Target, a bacterial ferrous iron transporter FeoA-like domain-containing protein: MADAVPGKKYRIIKIDSGCRLNSRLCAMGFIPGEIFYVSGASRGGPLCVFIKGTKFAIGKGMAEKIQIREI

Starting antibody Fv: VH: QVQLQQSGAEVMKPGASVKISCKGTGYTFTRYSIEWVKQRPGHGLERIGEIIPILDSVNYNEKFRGKATFTADKSSKTAYMQLSSLTSEDSAVYYCARWQGGREPTIYWGQGTSVTVSS VL: DVLMTQTPLSLPVSLGDQASISCRSSQSLLRINGNNDLEWYLQKPGQSPKLLIYKASNRASGVPDRFSGSGSGTDFTLKISRVEAEDLGVYYCFQSSHSPYTFGGGTKLEIK

A model of the two together, with the target as the first chain:
Amino acid sequence: MADAVPGKKYRIIKIDSGCRLNSRLCAMGFIPGEIFYVSGASRGGPLCVFIKGTKFAIGKGMAEKIQIREI
Amino acid sequence: QVQLQQSGAEVMKPGASVKISCKGTGYTFTRYSIEWVKQRPGHGLERIGEIIPILDSVNYNEKFRGKATFTADKSSKTAYMQLSSLTSEDSAVYYCARWQGGREPTIYWGQGTSVTVSS
Amino acid sequence: DVLMTQTPLSLPVSLGDQASISCRSSQSLLRINGNNDLEWYLQKPGQSPKLLIYKASNRASGVPDRFSGSGSGTDFTLKISRVEAEDLGVYYCFQSSHSPYTFGGGTKLEIK
Repeated sequence: MADAVPGKKYRIIKIDSGCRLNSRLCAMGFIPGEIFYVSGASRGGPLCVFIKGTKFAIGKGMAEKIQIREI
Repeated sequence: QVQLQQSGAEVMKPGASVKISCKGTGYTFTRYSIEWVKQRPGHGLERIGEIIPILDSVNYNEKFRGKATFTADKSSKTAYMQLSSLTSEDSAVYYCARWQGGREPTIYWGQGTSVTVSS
Repeated sequence: DVLMTQTPLSLPVSLGDQASISCRSSQSLLRINGNNDLEWYLQKPGQSPKLLIYKASNRASGVPDRFSGSGSGTDFTLKISRVEAEDLGVYYCFQSSHSPYTFGGGTKLEIK
């Protein structure tokens, strides 16, 4: 996810298992099969994404744990 | 084509402030951060930080906190860096840049803005 | 801060020579995703820097295949198989694995 490009849509394939991080991401709507849109990106800061009608800022460290595929 | 056009050279007195502009064209301005880089003659490159227009947020290298201030005007597609309390150590060429990640990453640079602080 | 040490500081060459530039970081640049966020830039006189290599070993678009990057962790190398006149300038390594992101001190590639 960390290399996701603004203006693109992606499907979540896999989220690294077993931690508090997975619980938080799932509560936000980041679950396998879900689609999200990247509205903004930065090299040193978070990705700005849109999922299930809600806007989120996802830190680069969290994003590295999420596998995605461009639709 | 993606282009970053910077403002012209500045000659300033010690203690003054200067504001450098970086206008981004050929892309959706708010979707990408603008990074700022300092190059002193003979001293190589230093990354100052970035502004993230879609989040209205900034990220500074702590060394430059209080020296540099980033702003952006979304309607004019222009990022700004203000340098305060100028000293001779602030004499440099300043670049703006826009990183693009993805499978084939690239970076677009402004042409650079020379700032000279004369005593 | 991650210290990026480049050697040599100056590298005089003849056209057609192979050139090798070293970059060493004070901390590992290997991220949990398996990438080293290490880039190589060339700055020609009077120009903005140009990206050559990203993620330690990948050539950026439009970069000739005589440029190659290698290394992992703390030790990285840029090689130019046959130096051409357009390759002259200052080479910088840059890390974006650890905030604040930092450049190496530069290596000037120049004619003997």

Numbering is sequential along each chain and follows no antibody scheme. All structures and binding outcomes here are computed predictions, and none is measured.

The site centers on target residues Ser39 to Pro46, where a strand runs into a glycine-rich loop. In the starting design, target Arg43 lies against heavy-chain Trp99 and light-chain Phe94 and Tyr101, and forms salt bridges with heavy-chain Glu35 and light-chain Glu39. Target Asp3, Pro6, Tyr37, Cys48 and Glu64 supply further contacts. Each step starts from the best design so far, called the parent.

## Step 1: light-chain 37 and 96

The variant with light-chain aspartate 37 to asparagine and serine 96 to tryptophan is predicted to bind more strongly than the parent. Ser96 only grazes target Arg43, whereas Trp96 rests against target Arg43 and Lys60 and hydrogen-bonds to the lysine through its own backbone. Asn37 brushes target Lys60 and Glu64, and removing a negative charge near that glutamate may help. Either substitution could be responsible, and both carry forward.

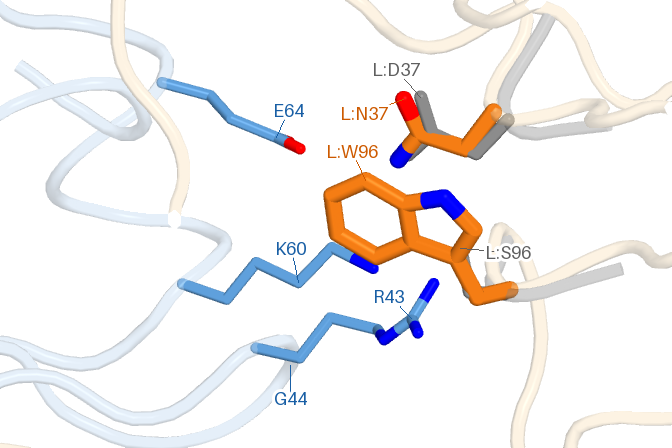
Light-chain serine 96 to tryptophan and aspartate 37 to asparagine, with old side chains gray, new ones orange, and target Arg43, Gly44, Lys60 and Glu64 blue. In every panel, a dashed line is a polar contact in that particular model; the text goes by what most predictions agree on, which may be fewer bonds.

## Step 2: heavy-chain 54

With heavy-chain isoleucine 54 to threonine, predicted binding holds steady. Isoleucine lies across target Ser39, Gly40 and Cys48, which the smaller, polar threonine only skims. Close packing here seems to add little, and the parent stays.

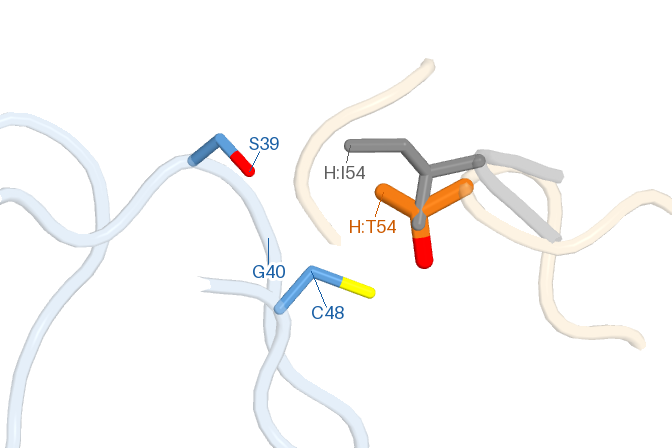
Heavy-chain isoleucine 54 to threonine beside target Ser39, Gly40 and Cys48.

## Step 3: heavy-chain 31 and 102

Under heavy-chain arginine 31 to lysine and glycine 102 to leucine, computed affinity goes down. Lys31 keeps the contacts with target Pro6 and Ala41 but loses the hydrogen bond to target Tyr37. Leu102 retains the backbone hydrogen bond with target Asp3 and adds packing against Asp3 and Tyr10. The cost may lie in the missing bond or in giving up glycine's flexibility. Neither substitution is kept.

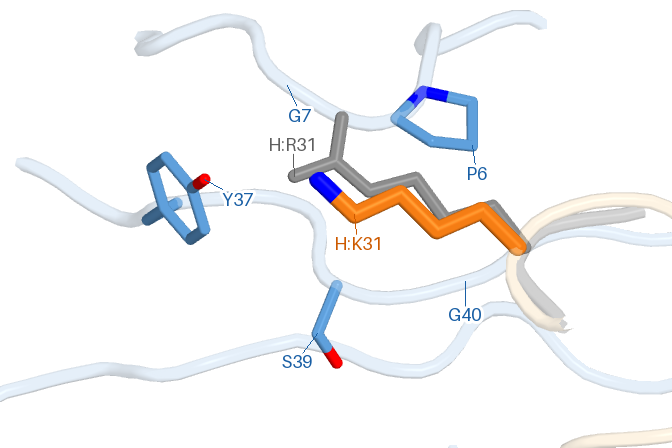
Heavy-chain arginine 31 to lysine near target Pro6, Tyr37 and Ser39.

## Step 4: heavy-chain 52

Following heavy-chain isoleucine 52 to leucine, the modelled complex shows improved binding. Isoleucine meets only target Ser42, while leucine also reaches Ala41. Elsewhere, heavy-chain Glu50 regains a hydrogen bond to the target Arg43 backbone, and heavy-chain Arg31 and Gln100 pick up target Ser39 and Val5, respectively. Moving the side-chain branch away from the backbone may let the target loop settle more closely. Leu52 carries forward.

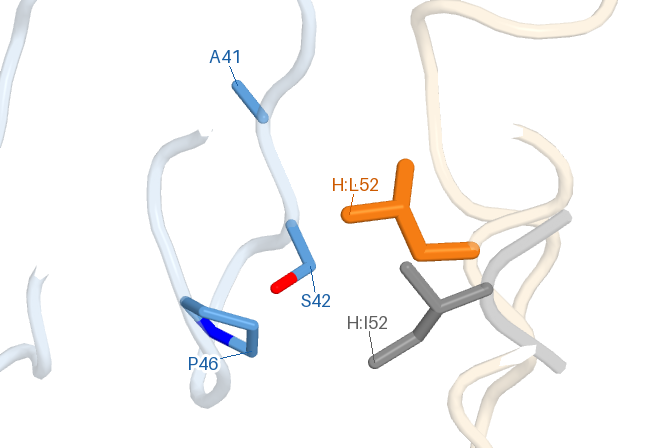
Heavy-chain isoleucine 52 to leucine beside target Ala41, Ser42 and Pro46.

## Step 5: light-chain 31

The light-chain arginine 31 to histidine variant is expected to bind on par with the parent. Arginine forms a salt bridge with target Glu64 but also sits near the positive charge of target Lys60. Histidine hydrogen-bonds to Glu64 and avoids that repulsion, so the effects may cancel. Arg31 stays.

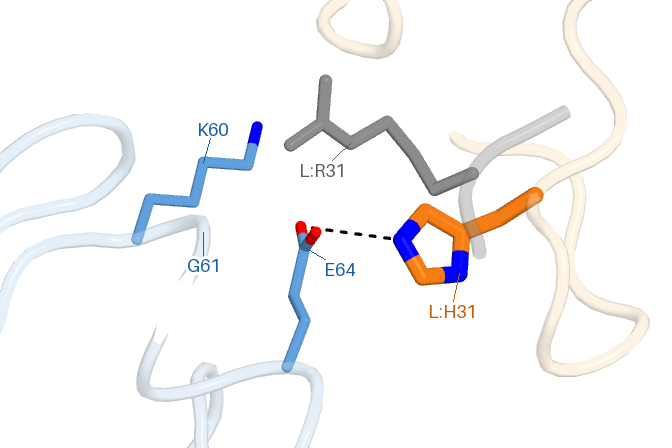
Light-chain arginine 31 to histidine near target Lys60, Gly61 and Glu64.

## Step 6: light-chain 39 and 96

With light-chain glutamate 39 to aspartate and tryptophan 96 to threonine, predicted binding improves. The shorter Asp39 preserves the salt bridge with target Arg43. Thr96 gives up tryptophan's contacts with target Lys60 and only brushes Arg43. Meanwhile, heavy-chain Glu50 gains packing against target Arg43 and Gly44 and a hydrogen bond to the Gly45 backbone.

The smaller side chains may make room for the loop to seat better, though their separate effects are unknown. Both carry forward.

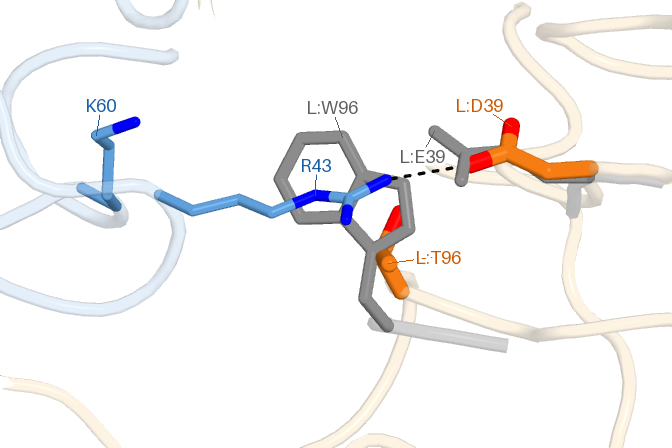
Light-chain tryptophan 96 to threonine and glutamate 39 to aspartate, with target Arg43 and Lys60.

## Step 7: heavy-chain 31 and 102

Under heavy-chain arginine 31 to lysine and glycine 102 to glutamate, modelled affinity drops. This time Lys31 keeps all of arginine's contacts, including target Tyr37. Glu102 touches target Val5 but loses the backbone hydrogen bond with target Asp3, an acidic residue it may also repel. This points toward position 102 without isolating it. The parent stays.

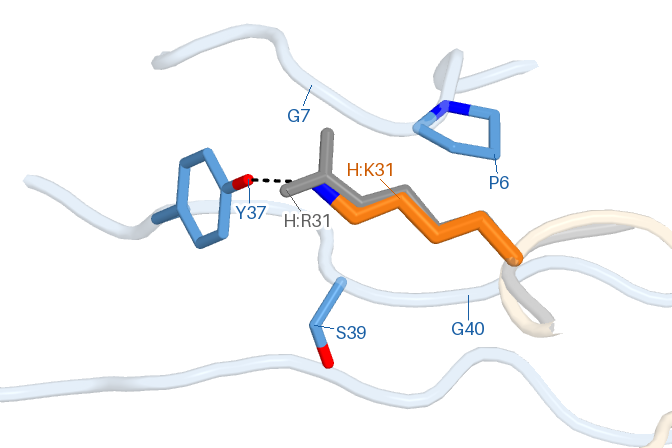
Heavy-chain arginine 31 to lysine, with target Pro6, Tyr37 and Ser39.

## Step 8: heavy-chain 31 and 33

Following heavy-chain arginine 31 to leucine and serine 33 to alanine, the complex shows impaired binding in the prediction. Both positions keep their backbone hydrogen bonds with target Ala41, and Ala33 still meets target Ser42. Leu31, however, cannot hydrogen-bond to target Tyr37 and no longer packs against Ser39. Light-chain Tyr41 also loses its hydrogen bond to target Arg43. These missing polar contacts are a plausible cause, and both substitutions are dropped.

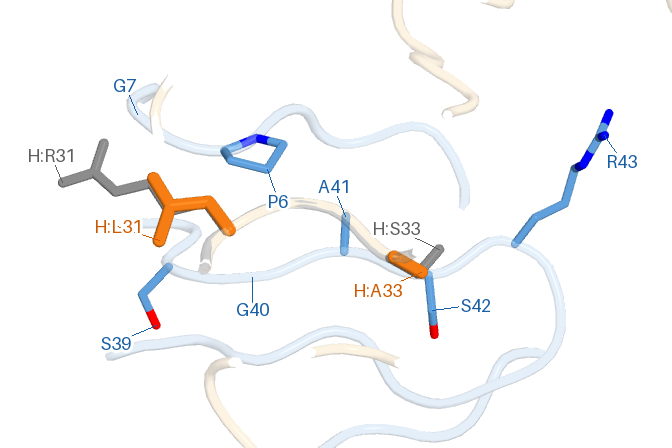
Heavy-chain arginine 31 to leucine and serine 33 to alanine near target Pro6, Ser39, Ala41 and Ser42.

## Step 9: heavy-chain 52

The heavy-chain leucine 52 to isoleucine variant is predicted to bind more weakly than the parent. Leucine now lies against target Gly40 and Ala41. Isoleucine shifts to Ser42, and heavy-chain Arg31 loses its packing with target Ser39. The reversal agrees with step 4 and suggests that shape matters here, since the two side chains are isomers. Leu52 stays.

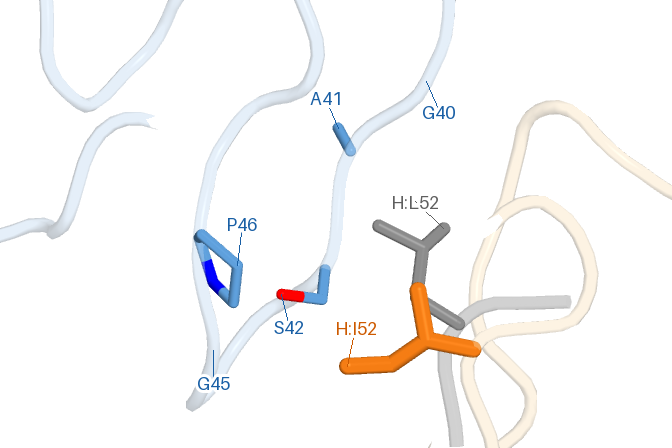
Heavy-chain leucine 52 to isoleucine beside target Gly40, Ala41 and Ser42.

## Step 10: heavy-chain 101 and light-chain 39

With heavy-chain glycine 101 to glutamate and light-chain aspartate 39 to serine, predicted binding weakens sharply. The variant cannot be placed reliably on the target, so only the parent's contacts offer clues. Gly101 sits close to target Asp3 and Val5, where glutamate could bring crowding and repulsion. Serine cannot replace the salt bridge from Asp39 to target Arg43. Neither substitution is kept.

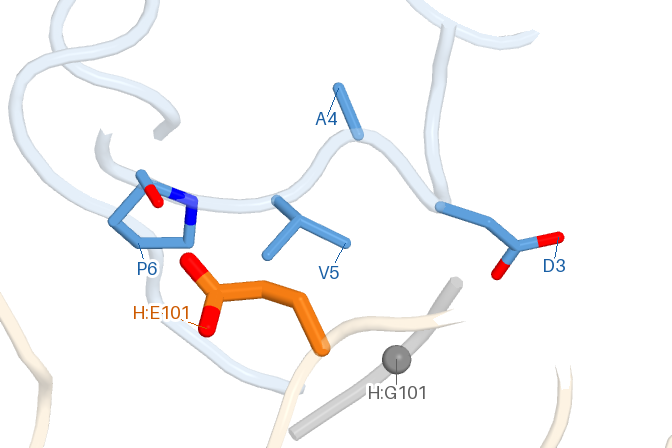
Heavy-chain glycine 101 to glutamate, overlaid on the parent's pose near target Asp3, Ala4, Val5 and Pro6.

## Step 11: heavy-chain 102

Under heavy-chain glycine 102 to tyrosine, computed affinity falls. Like glutamate in step 7, tyrosine trades the backbone hydrogen bond with target Asp3 for contact with target Val5. Here the substitution stands alone, so the cost belongs to this position. Glycine may allow a loop shape that larger residues strain, which would also fit leucine in step 3, where the bond survives. Gly102 stays.

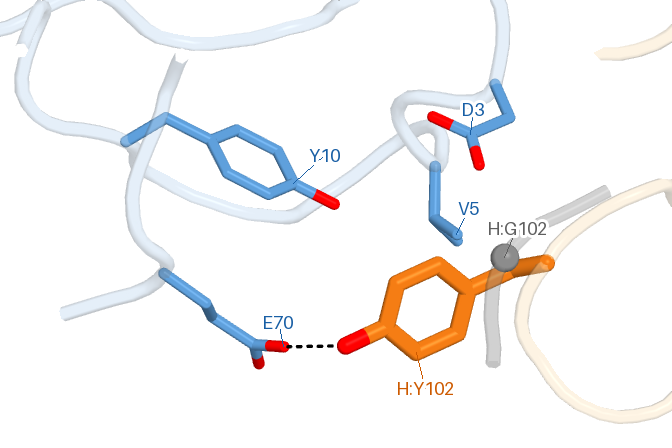
Heavy-chain glycine 102 to tyrosine among target Asp3, Val5, Tyr10 and Glu70.

## Step 12: heavy-chain 52 and light-chain 101

Following heavy-chain leucine 52 to glutamine and light-chain tyrosine 101 to isoleucine, the complex is predicted to show severely impaired binding. No trustworthy arrangement of the partners emerges. In the parent, Leu52 supports target Gly40 and Ala41, while Tyr101 supports target Arg43 and Gly44. Making the first polar and removing the second's ring may undermine the central loop's fit in two places. The parent stays.

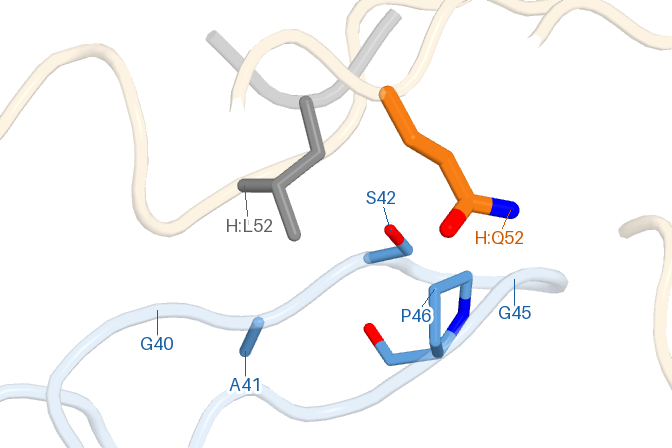
Heavy-chain leucine 52 to glutamine, overlaid on the parent's pose beside target Gly40, Ala41 and Ser42.

## Step 13: heavy-chain 59 and light-chain 31

The variant with heavy-chain asparagine 59 to methionine and light-chain arginine 31 to lysine is expected to bind about as well as the parent. Methionine packs against target Gly44 and Gly45, which asparagine only grazes, but heavy-chain Glu50 loses its hydrogen bond to Gly45. Lys31 preserves the salt bridge with target Glu64, with less packing. Gains and losses may balance, and neither substitution carries forward.

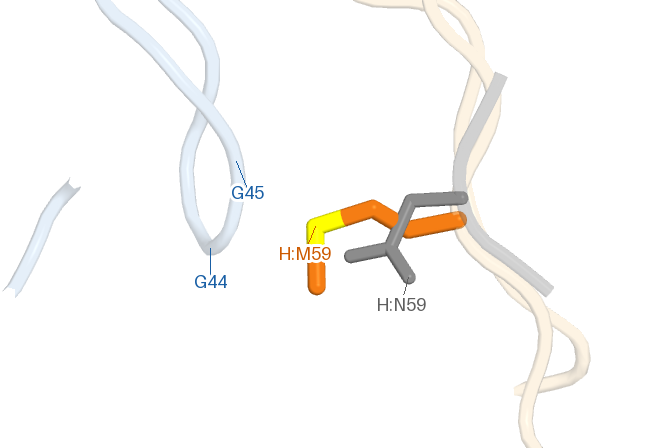
Heavy-chain asparagine 59 to methionine beside target Gly44 and Gly45.

## Step 14: heavy-chain 59

With heavy-chain asparagine 59 to arginine, modelled binding holds steady. Arginine lies against target Gly44 and Gly45 and hydrogen-bonds to the Gly44 backbone, while heavy-chain Glu50 loses packing with target Arg43. As with methionine, added contact here brings no clear benefit. Asn59 stays.

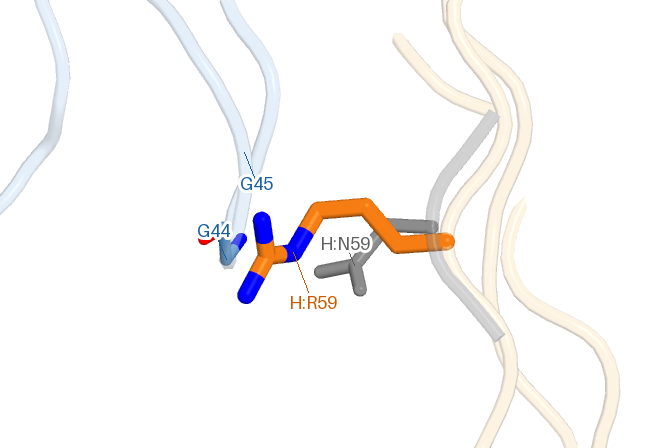
Heavy-chain asparagine 59 to arginine beside target Gly44 and Gly45.

## Step 15: heavy-chain 32 and light-chain 33

Under heavy-chain tyrosine 32 to phenylalanine and light-chain asparagine 33 to lysine, predicted affinity is about unchanged. Either ring rests on target Pro6, suggesting that the hydroxyl is dispensable. Asn33 skims target Glu64, and Lys33 comes near both Asp16 and Glu64 of the target without forming a salt bridge. The parent stays.

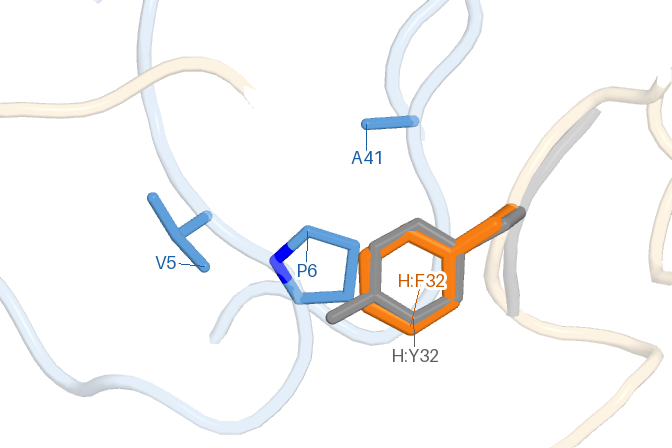
Heavy-chain tyrosine 32 to phenylalanine near target Val5, Pro6 and Ala41.

## The resulting design

The best design is the one from step 6: VH: QVQLQQSGAEVMKPGASVKISCKGTGYTFTRYSIEWVKQRPGHGLERIGEILPILDSVNYNEKFRGKATFTADKSSKTAYMQLSSLTSEDSAVYYCARWQGGREPTIYWGQGTSVTVSS VL: DVLMTQTPLSLPVSLGDQASISCRSSQSLLRINGNNNLDWYLQKPGQSPKLLIYKASNRASGVPDRFSGSGSGTDFTLKISRVEAEDLGVYYCFQTSHSPYTFGGGTKLEIK

It carries heavy-chain isoleucine 52 to leucine, together with light-chain aspartate 37 to asparagine, glutamate 39 to aspartate and serine 96 to threonine. Its predicted binding is far better than the starting design's, and its interface is modelled with confidence.

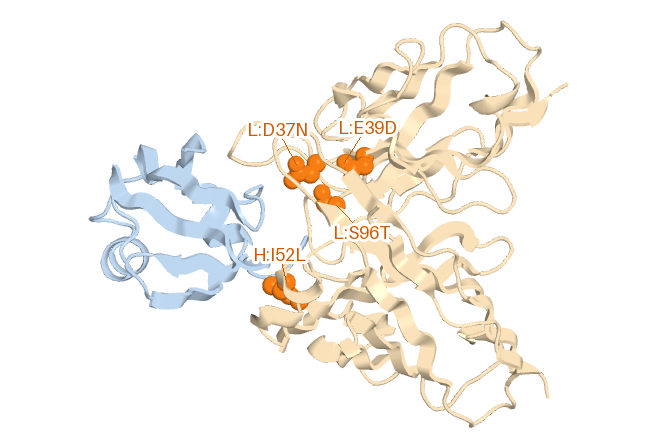
The whole final complex, with the target pale blue, the binder pale orange and the side chains that differ from the start as orange spheres.

## What this target wants

The predictions favor an acidic, aromatic pocket for target Arg43. Heavy-chain Glu35 and light-chain Asp39 supply salt bridges, light-chain Tyr41 adds a hydrogen bond, and heavy-chain Trp99 and light-chain Phe94 and Tyr101 form the walls. The neighboring target backbone takes hydrogen bonds from heavy-chain Glu50 and from the backbones of heavy-chain 31 and 33. Farther out, light-chain Lys55 pairs with target Asp3, and target Glu64 accepts arginine, lysine or histidine at light-chain 31.

The clearest preferences are leucine at heavy-chain 52 and glycine at heavy-chain 102. Paired substitutions also support arginine at heavy-chain 31 and compact side chains at light-chain 39 and 96. Heavy-chain 54 and 59 tolerate the replacements tried, and heavy-chain 32 accepts tyrosine or phenylalanine.

The predictions argue against isoleucine at heavy-chain 52 and bulk at heavy-chain 102. Removing a charge or ring from the pocket around target Arg43 also looks risky: both of the largest predicted losses include such a change, although each comes with a second substitution.